The target is a ferritin-like domain-containing protein from Bacillales.

Target sequence: MALVGELTAIRFYRRLMDMAPNAEHREQIEHAYKDEHKHYRMFAHLYFRLTGRRPDVQPMTVTFATYEEGLKKAFYDEVEAAELYRDTQLLTRSQTIRDIFYEAMTDEMEHAARFSFIYHQL

Starting nanobody (VHH) sequence: QVQLVEYGGGSVQAGGYLRLSCVASGSTRGILLMGWYRQAPGKERELVASIFLGTDLNYADSVKGRFTISRDNAKNTVYLQMNSLKPEDTAVYYCAAISLIDDGYTYWGQGTQVTVSS

Predicted structure:
């Protein structure tokens, strides 16, 4: 889910930042948090270009008990998102659409690496 | 190429319900958006409901809470459940698909008439 998934990640990562055990963890999550806002804007713009309407979607609630559980879930979500965006990019010849999904894909791969790195510090 | 065929149109009284279906065939793997548009006589075609990237659901304000879009991947079918129908919902309803493979080209079905009488 691109639009819903990005809004969900924004709320999810805000909560993770608030639970982070130190500044390094918070900073790594904040980077991803900012990128998810960028991704939402990119996909909302694409949706508008294709339909003439602004999207009106709502985030889902992510449930987890501990910071460690939340971070692990964030890692898997990023890996799955990267795969979706790569597959989407590969289906089109439109340079504009390819650039949007390439940027989102590579950001999600970076986020997975950031989350994996700080997860192993626990 | 994508081919779209609509089913389920017809006449109902105000307050009634209809369920439209759209069966997609051809190169359906690369569809970025599927949706329902409608066009009343003398008016521009308007987007009613859409599914973006398979799961992101959007609705026009005039149908929120009354219409529900859904899909059945196994049947390559998109549905529009229309409840609490009003005379102003009278229109030809078109299924549309936007293809990634065809650089965002929009495929249209032939349309199905929905008539809501008071």
């Amino acid at each position: 889910m691109a639009l819903v998934g990005e809004l969900t990640a924004i709320r999810f990562y805000r909560r993770l930042m608030d639970m982070a055990p130190n500044a390094e963890h918070r900073e790594q999550i904040e980077h991803a948090y900012k990128d998810e806002h960028k991704h939402y804007r990119m996909f909302a713009h694409l949706y508008f270009r294709l339909t003439g309407r602004r999207p009106d979607v709502q985030p889902m609630t992510v449930t987890f008990a501990t910071y460690e559980e939340g971070l692990k879930k964030a890692f898997y979500d990023e890996v799955e998102a990267a795969e979706l965006y790569r597959d989407t990019q590969l289906l089109t010849r439109s340079q504009t659409i390819r650039d949007i999904f390439y940027e989102a894909m590579t950001d999600e791969m970076e986020h997975a690496a950031r989350f994996s790195f700080i997860y192993h510090q626990l | 190429q994508v081919q779209l065929v609509e089913y389920g149109g017809g006449s109902v009284q105000a307050g009634g319900y209809l369920r439209l279906s759209c069966v997609a065939s051809g190169s359906t793997r690369g569809i970025l958006l599927m949706g329902w548009y409608r066009q009343a006589p003398g008016k521009e075609r308007e987007l009613v409901a859409s599914i973006f990237l398979g799961t992101d659901l959007n609705y026009a304000d005039s149908v929120k809470g009354r219409f529900t879009i859904s899909r059945d991947n196994a049947k390559n079918t998109v549905y529009l459940q229309m409840n609490s129908l009003k005379p102003e919902d009278t229109a030809v309803y078109y299924c549309a698909a936007i293809s990634l493979i065809d650089d965002g080209y929009t495929y249209w079905g032939q349309g199905t008439q929905v008539t809501v009488s008071s």

All structures and binding effects described here are computed predictions; none has been measured.

The first mutant combines p.Leu53Arg in CDR2 with p.Leu100Phe in CDR3 (each chain is numbered sequentially, and mutations always refer to the binder). Leu53 rests against target Thr88 and Phe101, while Leu100 sits among target Thr88, Leu91, Thr92 and Ile97, its backbone hydrogen-bonded to Thr92. The likely effect is much weaker predicted binding. No reliable complex emerges; a charge at a largely nonpolar site or an oversized ring could be responsible. The starting sequence remains the working design.

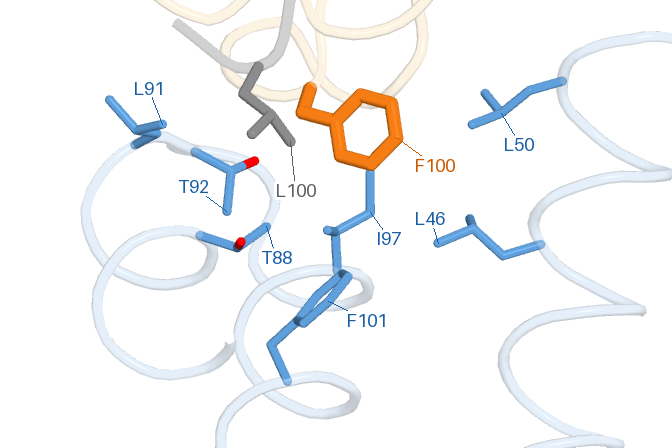
Binder p.Leu100Phe near target Thr88, Leu91, Thr92 and Ile97, with the old side chain gray, the new one orange and target residues blue. Dashes in these pictures mark polar contacts in a single prediction; the text goes by what most predictions agree on, which may be fewer bonds.

The mutations p.Asp56Met and p.Asn58Met both lie in CDR2. Binder Asp56 hydrogen-bonds to the backbone of target Ala2, Leu3 and Val4; Asn58 bonds to the backbone of target Asp56 and touches target Tyr47 and Pro55. With both in place, the binder is predicted to fall far short of the working design. Its placement is uncertain, plausibly because methionine cannot replace these hydrogen bonds.

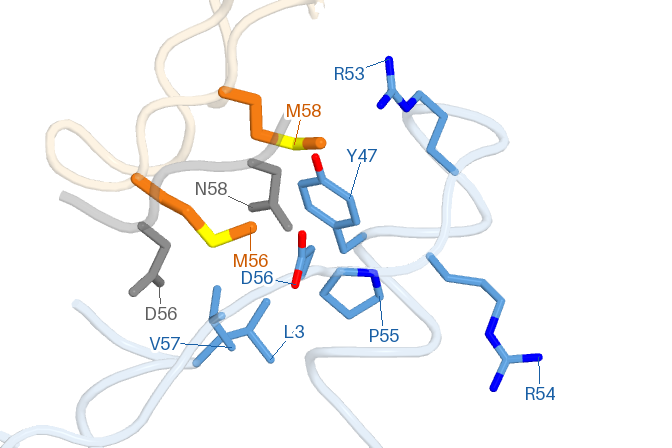
Binder p.Asp56Met and p.Asn58Met with target Leu3, Tyr47, Pro55 and Asp56.

Next, p.Arg29Tyr accompanies p.Leu53Lys. Arg29, in CDR1, only grazes target Leu91, whereas Leu53 meets target Thr88 and Phe101. This mutant is expected to bind far worse. Its contacts are unresolved, but the parallel with p.Leu53Arg suggests that positive charge suits this site poorly.

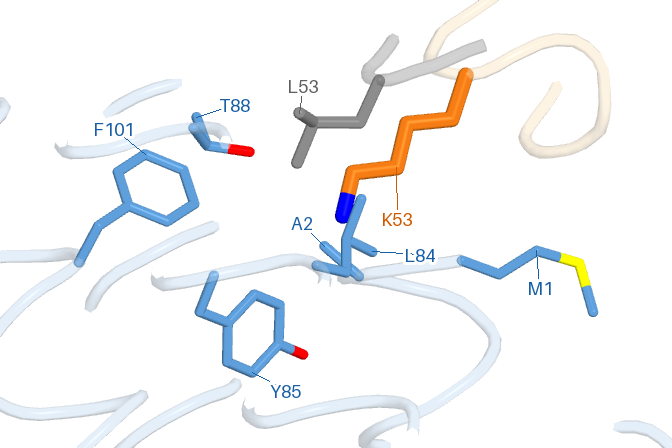
Binder p.Leu53Lys, overlaid on the working design's pose, with target Tyr85, Thr88 and Phe101.

Another mutant pairs p.Leu33Tyr with p.Leu100Phe. Leu33, in CDR1, lies against target Tyr47, and Leu100 occupies the patch around target Leu91 and Ile97. The predicted annotation is affinity-reducing. No dependable binding geometry is found. Either aromatic ring may crowd a space that fits leucine.

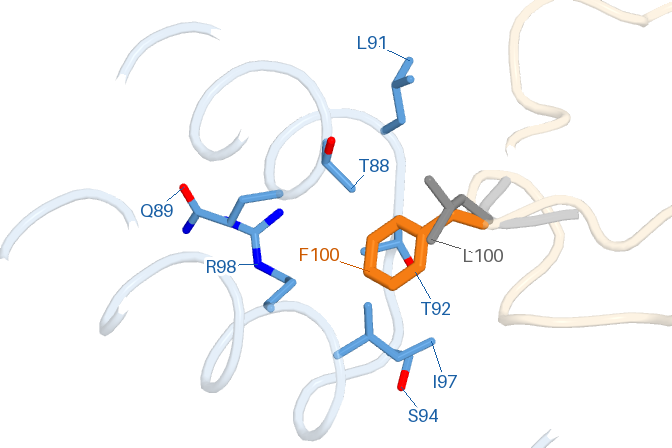
Binder p.Leu100Phe, overlaid on the working design's pose, with target Leu91, Thr92 and Ile97.

The single mutation p.Gly30Ile adds a side chain where CDR1 brushes target Leu91. In the prediction, it behaves as a compromised binder. The complex is poorly defined; the loop may need glycine's small size or backbone freedom.

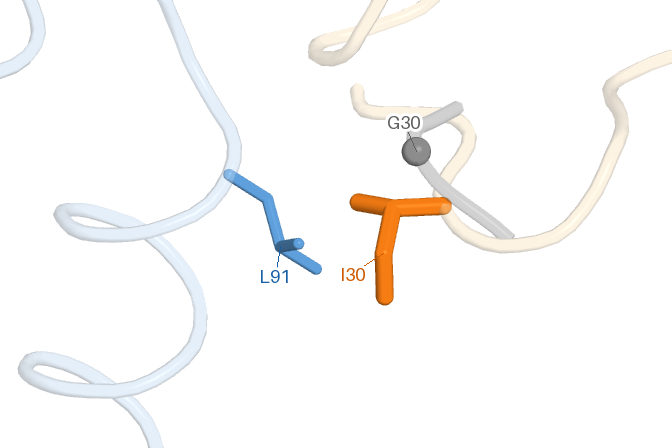
Binder p.Gly30Ile beside target Leu91.

In p.Leu32Phe with p.Ile101Leu, the first mutation alters a CDR1 contact with target Leu50, and the second a CDR3 residue that skims target Leu91. The expected effect is that binding weakens. New contacts cannot be assigned. Crowding by phenylalanine is plausible, although altered branching at position 101 may contribute.

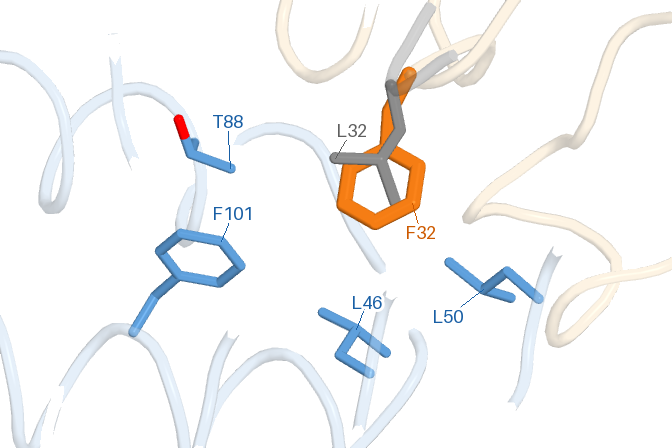
Binder p.Leu32Phe with target Leu46, Leu50, Thr88 and Phe101.

On its own, p.Asp56Ile replaces the carboxylate that bonds to the target backbone from Ala2 to Val4. With isoleucine in place, the modelled binder greatly underperforms the working design. It finds no well-defined position on the target, which suggests that this exposed backbone needs a hydrogen-bonding partner.

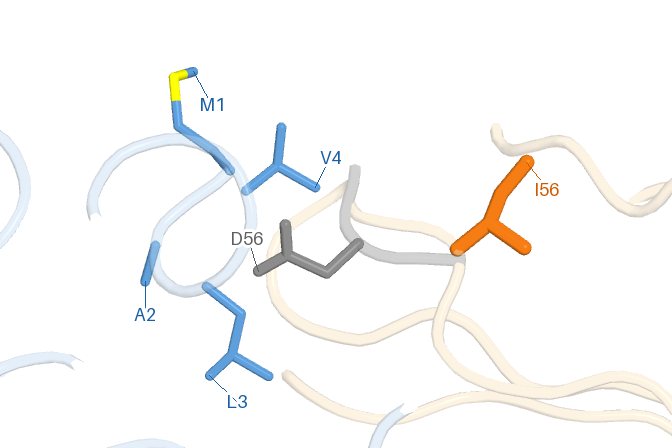
Binder p.Asp56Ile with target Met1, Ala2, Leu3 and Val4.

The mutation p.Phe52Leu removes a CDR2 ring that lies against target Leu3 and Tyr47. The mutant is predicted to bind worse. Its interface is uncertain, but leucine probably covers this hydrophobic surface less fully than a broad, flat ring.

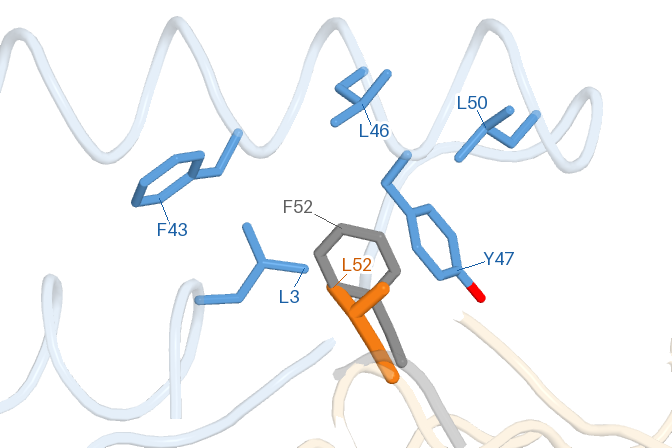
Binder p.Phe52Leu with target Leu3, Phe43, Leu46 and Tyr47.

The next pair is p.Leu57Gly and p.Ile98Phe. Leu57, in CDR2, has marginal contact with target Asp56 and Val57; Ile98, in CDR3, leans on target Leu50. The computed annotation is affinity-reducing. No trustworthy arrangement results. Glycine may loosen CDR2, or phenylalanine may be too bulky beside target Leu50.

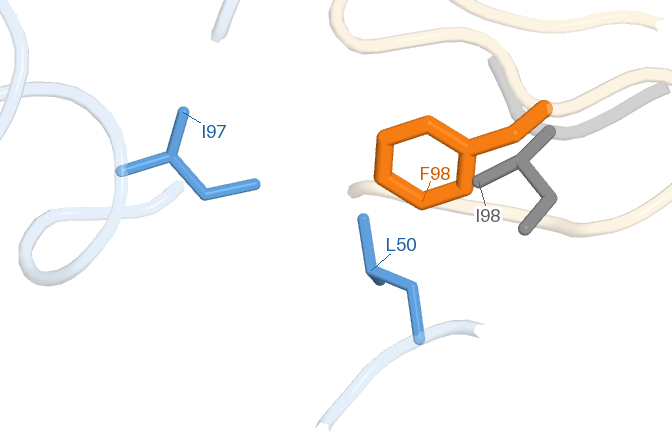
Binder p.Ile98Phe, overlaid on the working design's pose, with target Leu50 and Ile97.

Within CDR2, p.Ser50Asn changes a hydrogen-bond partner of target Tyr47, and the accompanying p.Leu53Val shortens the side chain facing target Thr88 and Phe101. The mutant is modelled as a compromised binder. Its contacts remain undetermined; asparagine could misalign the bond, and valine could lack the necessary reach.

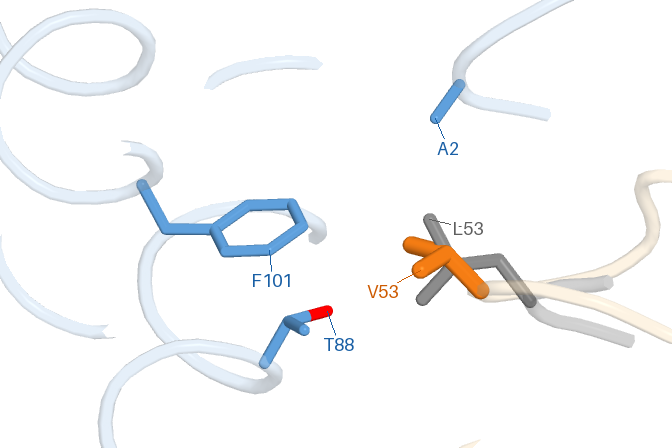
Binder p.Leu53Val with target Ala2, Thr88 and Phe101.

The mutations p.Met34Ile and p.Asp56Ser come together. Met34, in CDR1, has no persistent target contact, while binder Asp56 bonds to the backbone of target Ala2, Leu3 and Val4. The likely effect is much stronger predicted binding. Ser56 keeps the bonds to target Leu3 and Val4 and nestles against Val4. Binder Phe52 now reaches target Ala2, Asn58 lies against target Asp56, and Asp103 trades its bond to the target Ser94 backbone for one to Thr92. A small hydroxyl side chain may satisfy the backbone without the cost of burying a charge, although Ile34 could also help by shaping CDR1. Both mutations enter the working design.

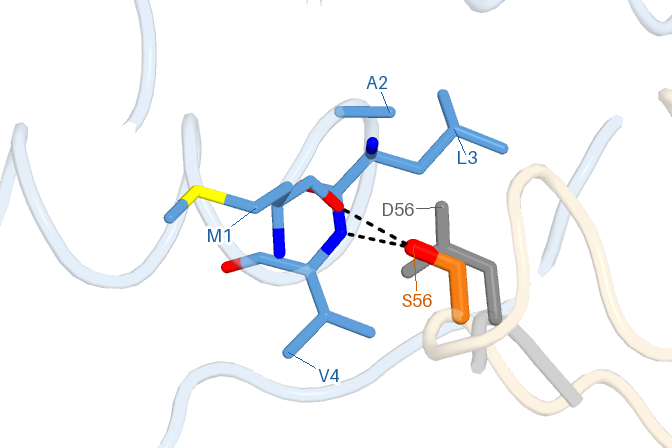
Binder p.Asp56Ser with target Met1, Ala2, Leu3 and Val4.

On this background, p.Gly30Leu joins p.Asn58Lys. Gly30 lies at the edge of target Leu91; Asn58 contacts target Tyr47 and Pro55 through Val57, bonding to the target Asp56 backbone. With these mutations, the binder is expected to trail the working design by a wide margin. It cannot be placed reliably. Target Arg53 may repel the lysine, and a bulky residue at binder position 30 is already suspect.

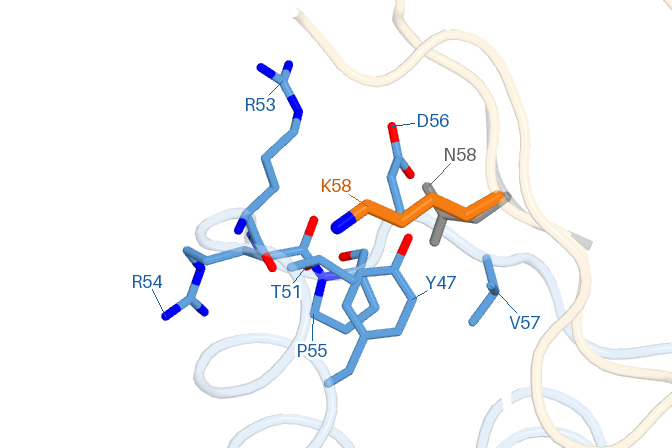
Binder p.Asn58Lys, overlaid on the working design's pose, with target Tyr47, Arg53 and Asp56.

The mutation p.Ile98Val trims one carbon from a side chain touching target Leu50. The mutant is predicted to bind better. Val98 preserves that contact, while binder Leu32, Leu33 and Phe52 gain contacts with target Phe101, Leu50 and Leu46, respectively. The smaller residue probably lets neighbouring hydrophobic groups settle closer, consistent with the loss in the phenylalanine-containing mutant. Val98 is carried forward.

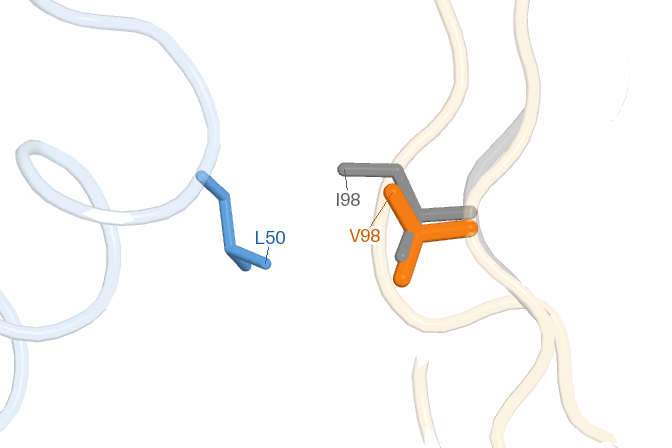
Binder p.Ile98Val beside target Leu50.

Next come p.Leu32Ser and p.Ile101Leu. Leu32 now spans target Leu50 and Phe101, and Ile101 still skims target Leu91. The predicted annotation is strongly affinity-reducing. No clear complex forms in the model. Serine probably leaves a hydrophobic gap, but both mutants at position 32 also carry p.Ile101Leu, so the effects cannot be separated.

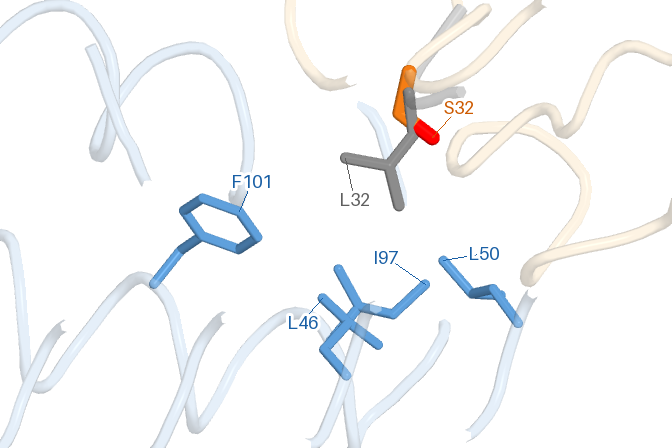
Binder p.Leu32Ser, overlaid on the working design's pose, with target Leu46, Leu50, Ile97 and Phe101.

The pair p.Leu53Met and p.Asp103Gly alters both CDR2 and CDR3. Leu53 now contacts target Ala2, Leu84, Tyr85 and Phe101; Asp103 hydrogen-bonds to target Thr92 and the Arg93 backbone, and forms a salt bridge with that arginine. The mutant behaves computationally as a weaker binder. Met53 retains leucine's partners and adds target Thr88, but Gly103 scarcely reaches target Thr92 and Ser94, and binder Leu32 loses target Phe101. Removal of the aspartate's polar anchoring is the likelier cause.

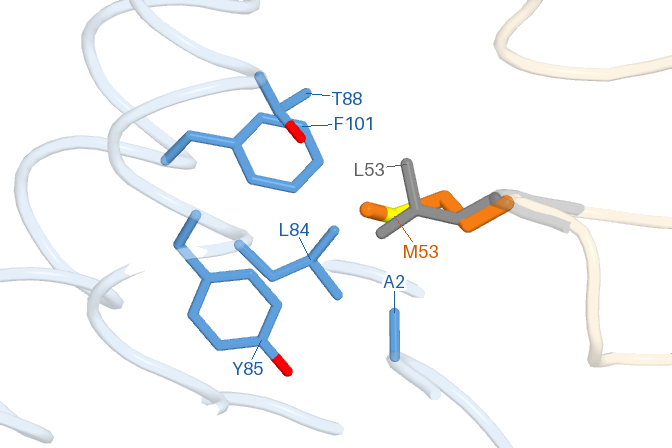
Binder p.Leu53Met with target Ala2, Leu84, Tyr85, Thr88 and Phe101.

In p.Leu53Tyr with p.Asn58Asp, the leucine facing target Ala2, Leu84, Tyr85 and Phe101 changes alongside the asparagine that meets target Tyr47, Pro55 and the Asp56 backbone. The expected effect is that binding strengthens. Tyr53 lies against target Met1, Ala2, Tyr85, Thr88 and Phe101, hydrogen-bonding to Thr88 and the Leu84 backbone. Asp58 keeps the backbone bond and adds a hydrogen bond to target Tyr47 and a salt bridge with target Arg53, which also bonds to the backbone of binder Tyr59.

There are costs: binder Lys64 sits near the like-charged target Arg53, Leu32 and Phe52 lose target Leu50 and Leu46, respectively, and Ser56 loses its bond to target Leu3. A ring with a polar tip and a complementary negative charge plausibly outweigh these, though their separate shares are unknown. Both mutations join the working design.

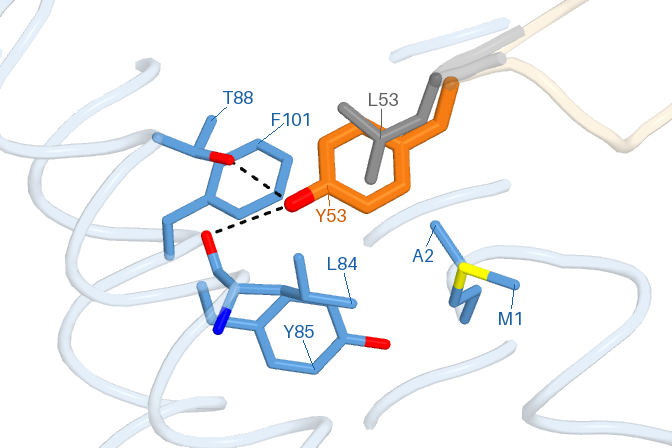
Binder p.Leu53Tyr with target Met1, Ala2, Leu84, Tyr85, Thr88 and Phe101.

The mutations p.Tyr53Ser and p.Leu100Ser replace the tyrosine bonded to target Leu84 and Thr88 and the leucine seated by target Leu91 and Ile97. With both serines, the binder is predicted to underperform the working design severely. Its position is unresolved, probably because such short, polar side chains leave both nonpolar patches uncovered.

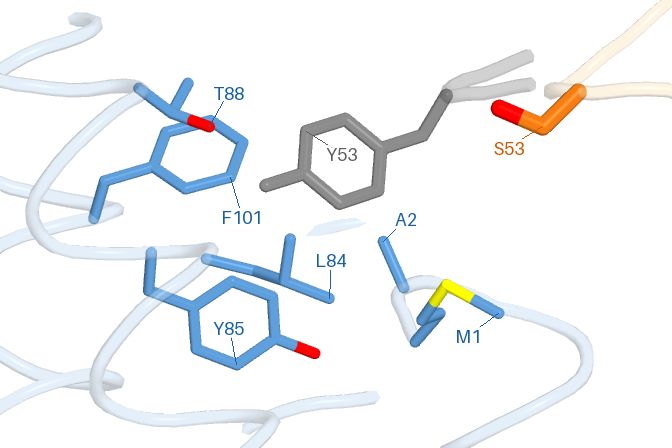
Binder p.Tyr53Ser, overlaid on the working design's pose, with target Leu84, Tyr85, Thr88 and Phe101.

Another CDR2 mutant combines p.Ser50Val and p.Tyr59Gln. Ser50 hydrogen-bonds to target Tyr47, and the Tyr59 backbone to target Arg53. It is expected to bind worse. Val50 touches target Tyr47 without bonding, and Gln59 only brushes target Arg53; binder Leu32 regains target Leu50, while Phe52 loses target Ala2. The missing hydrogen bonds probably account for the decline.

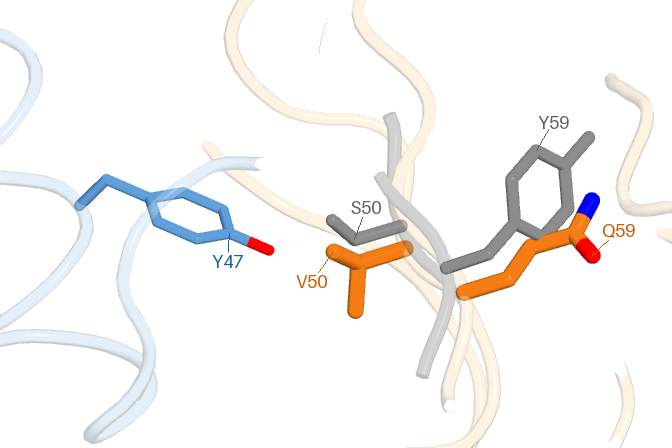
Binder p.Ser50Val and p.Tyr59Gln with target Tyr47.

The mutation p.Ile101Val shortens the CDR3 residue at the margin of target Leu91. In the prediction, it behaves as a binder roughly equivalent to the working design. Val101 makes fuller contact with target Leu91, but the contacts do not explain why this brings no gain. Ile101 is retained.

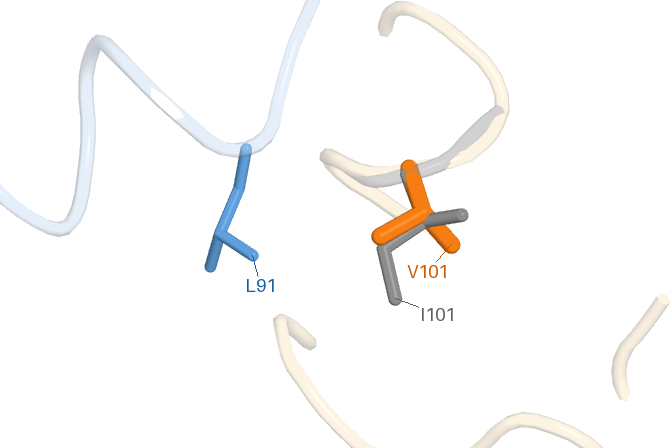
Binder p.Ile101Val beside target Leu91.

The best design overall carries p.Met34Ile, p.Leu53Tyr, p.Asp56Ser, p.Asn58Asp and p.Ile98Val. It is predicted to bind far better than the starting nanobody, with a confidently modelled interface.

Final sequence: QVQLVEYGGGSVQAGGYLRLSCVASGSTRGILLIGWYRQAPGKERELVASIFYGTSLDYADSVKGRFTISRDNAKNTVYLQMNSLKPEDTAVYYCAAVSLIDDGYTYWGQGTQVTVSS

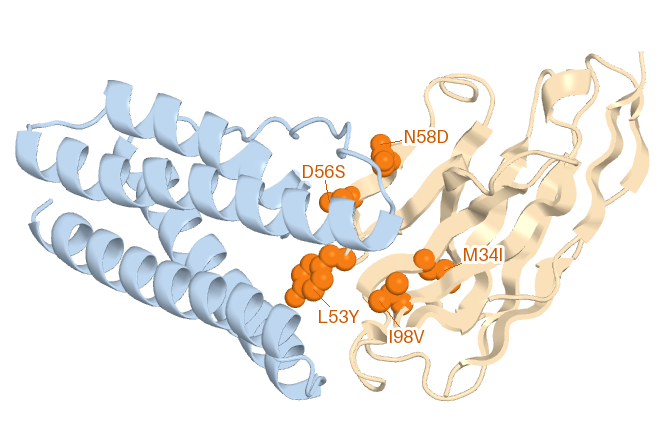
The whole final complex, with the target pale blue, the binder pale orange and side chains that differ from the start as orange spheres.

Against this target, the predictions favor a closely fitted hydrophobic centre bordered by polar anchors. Binder Leu33, Phe52 and a compact Val98 cover the helix bearing target Tyr47 and Leu50, while Leu100 fills the patch at target Leu91 and Ile97. At binder position 53, they favor tyrosine, which both covers target Phe101 and hydrogen-bonds nearby. The preferred anchors are small hydroxyl side chains at binder positions 50 and 56, for target Tyr47 and the N-terminal backbone, and aspartates at 58 and 103, for target Arg53 and Arg93.

Single mutations argue against a bulky residue at binder position 30, a nonpolar one at 56 and loss of the ring at 52. With less certainty, because the mutations come in pairs, the predictions also disfavor positive charge at 53 or 58, aromatic bulk at 32, 33, 98 or 100, serine at 32, 53 or 100, and removal of the polar side chains at 50 and 103.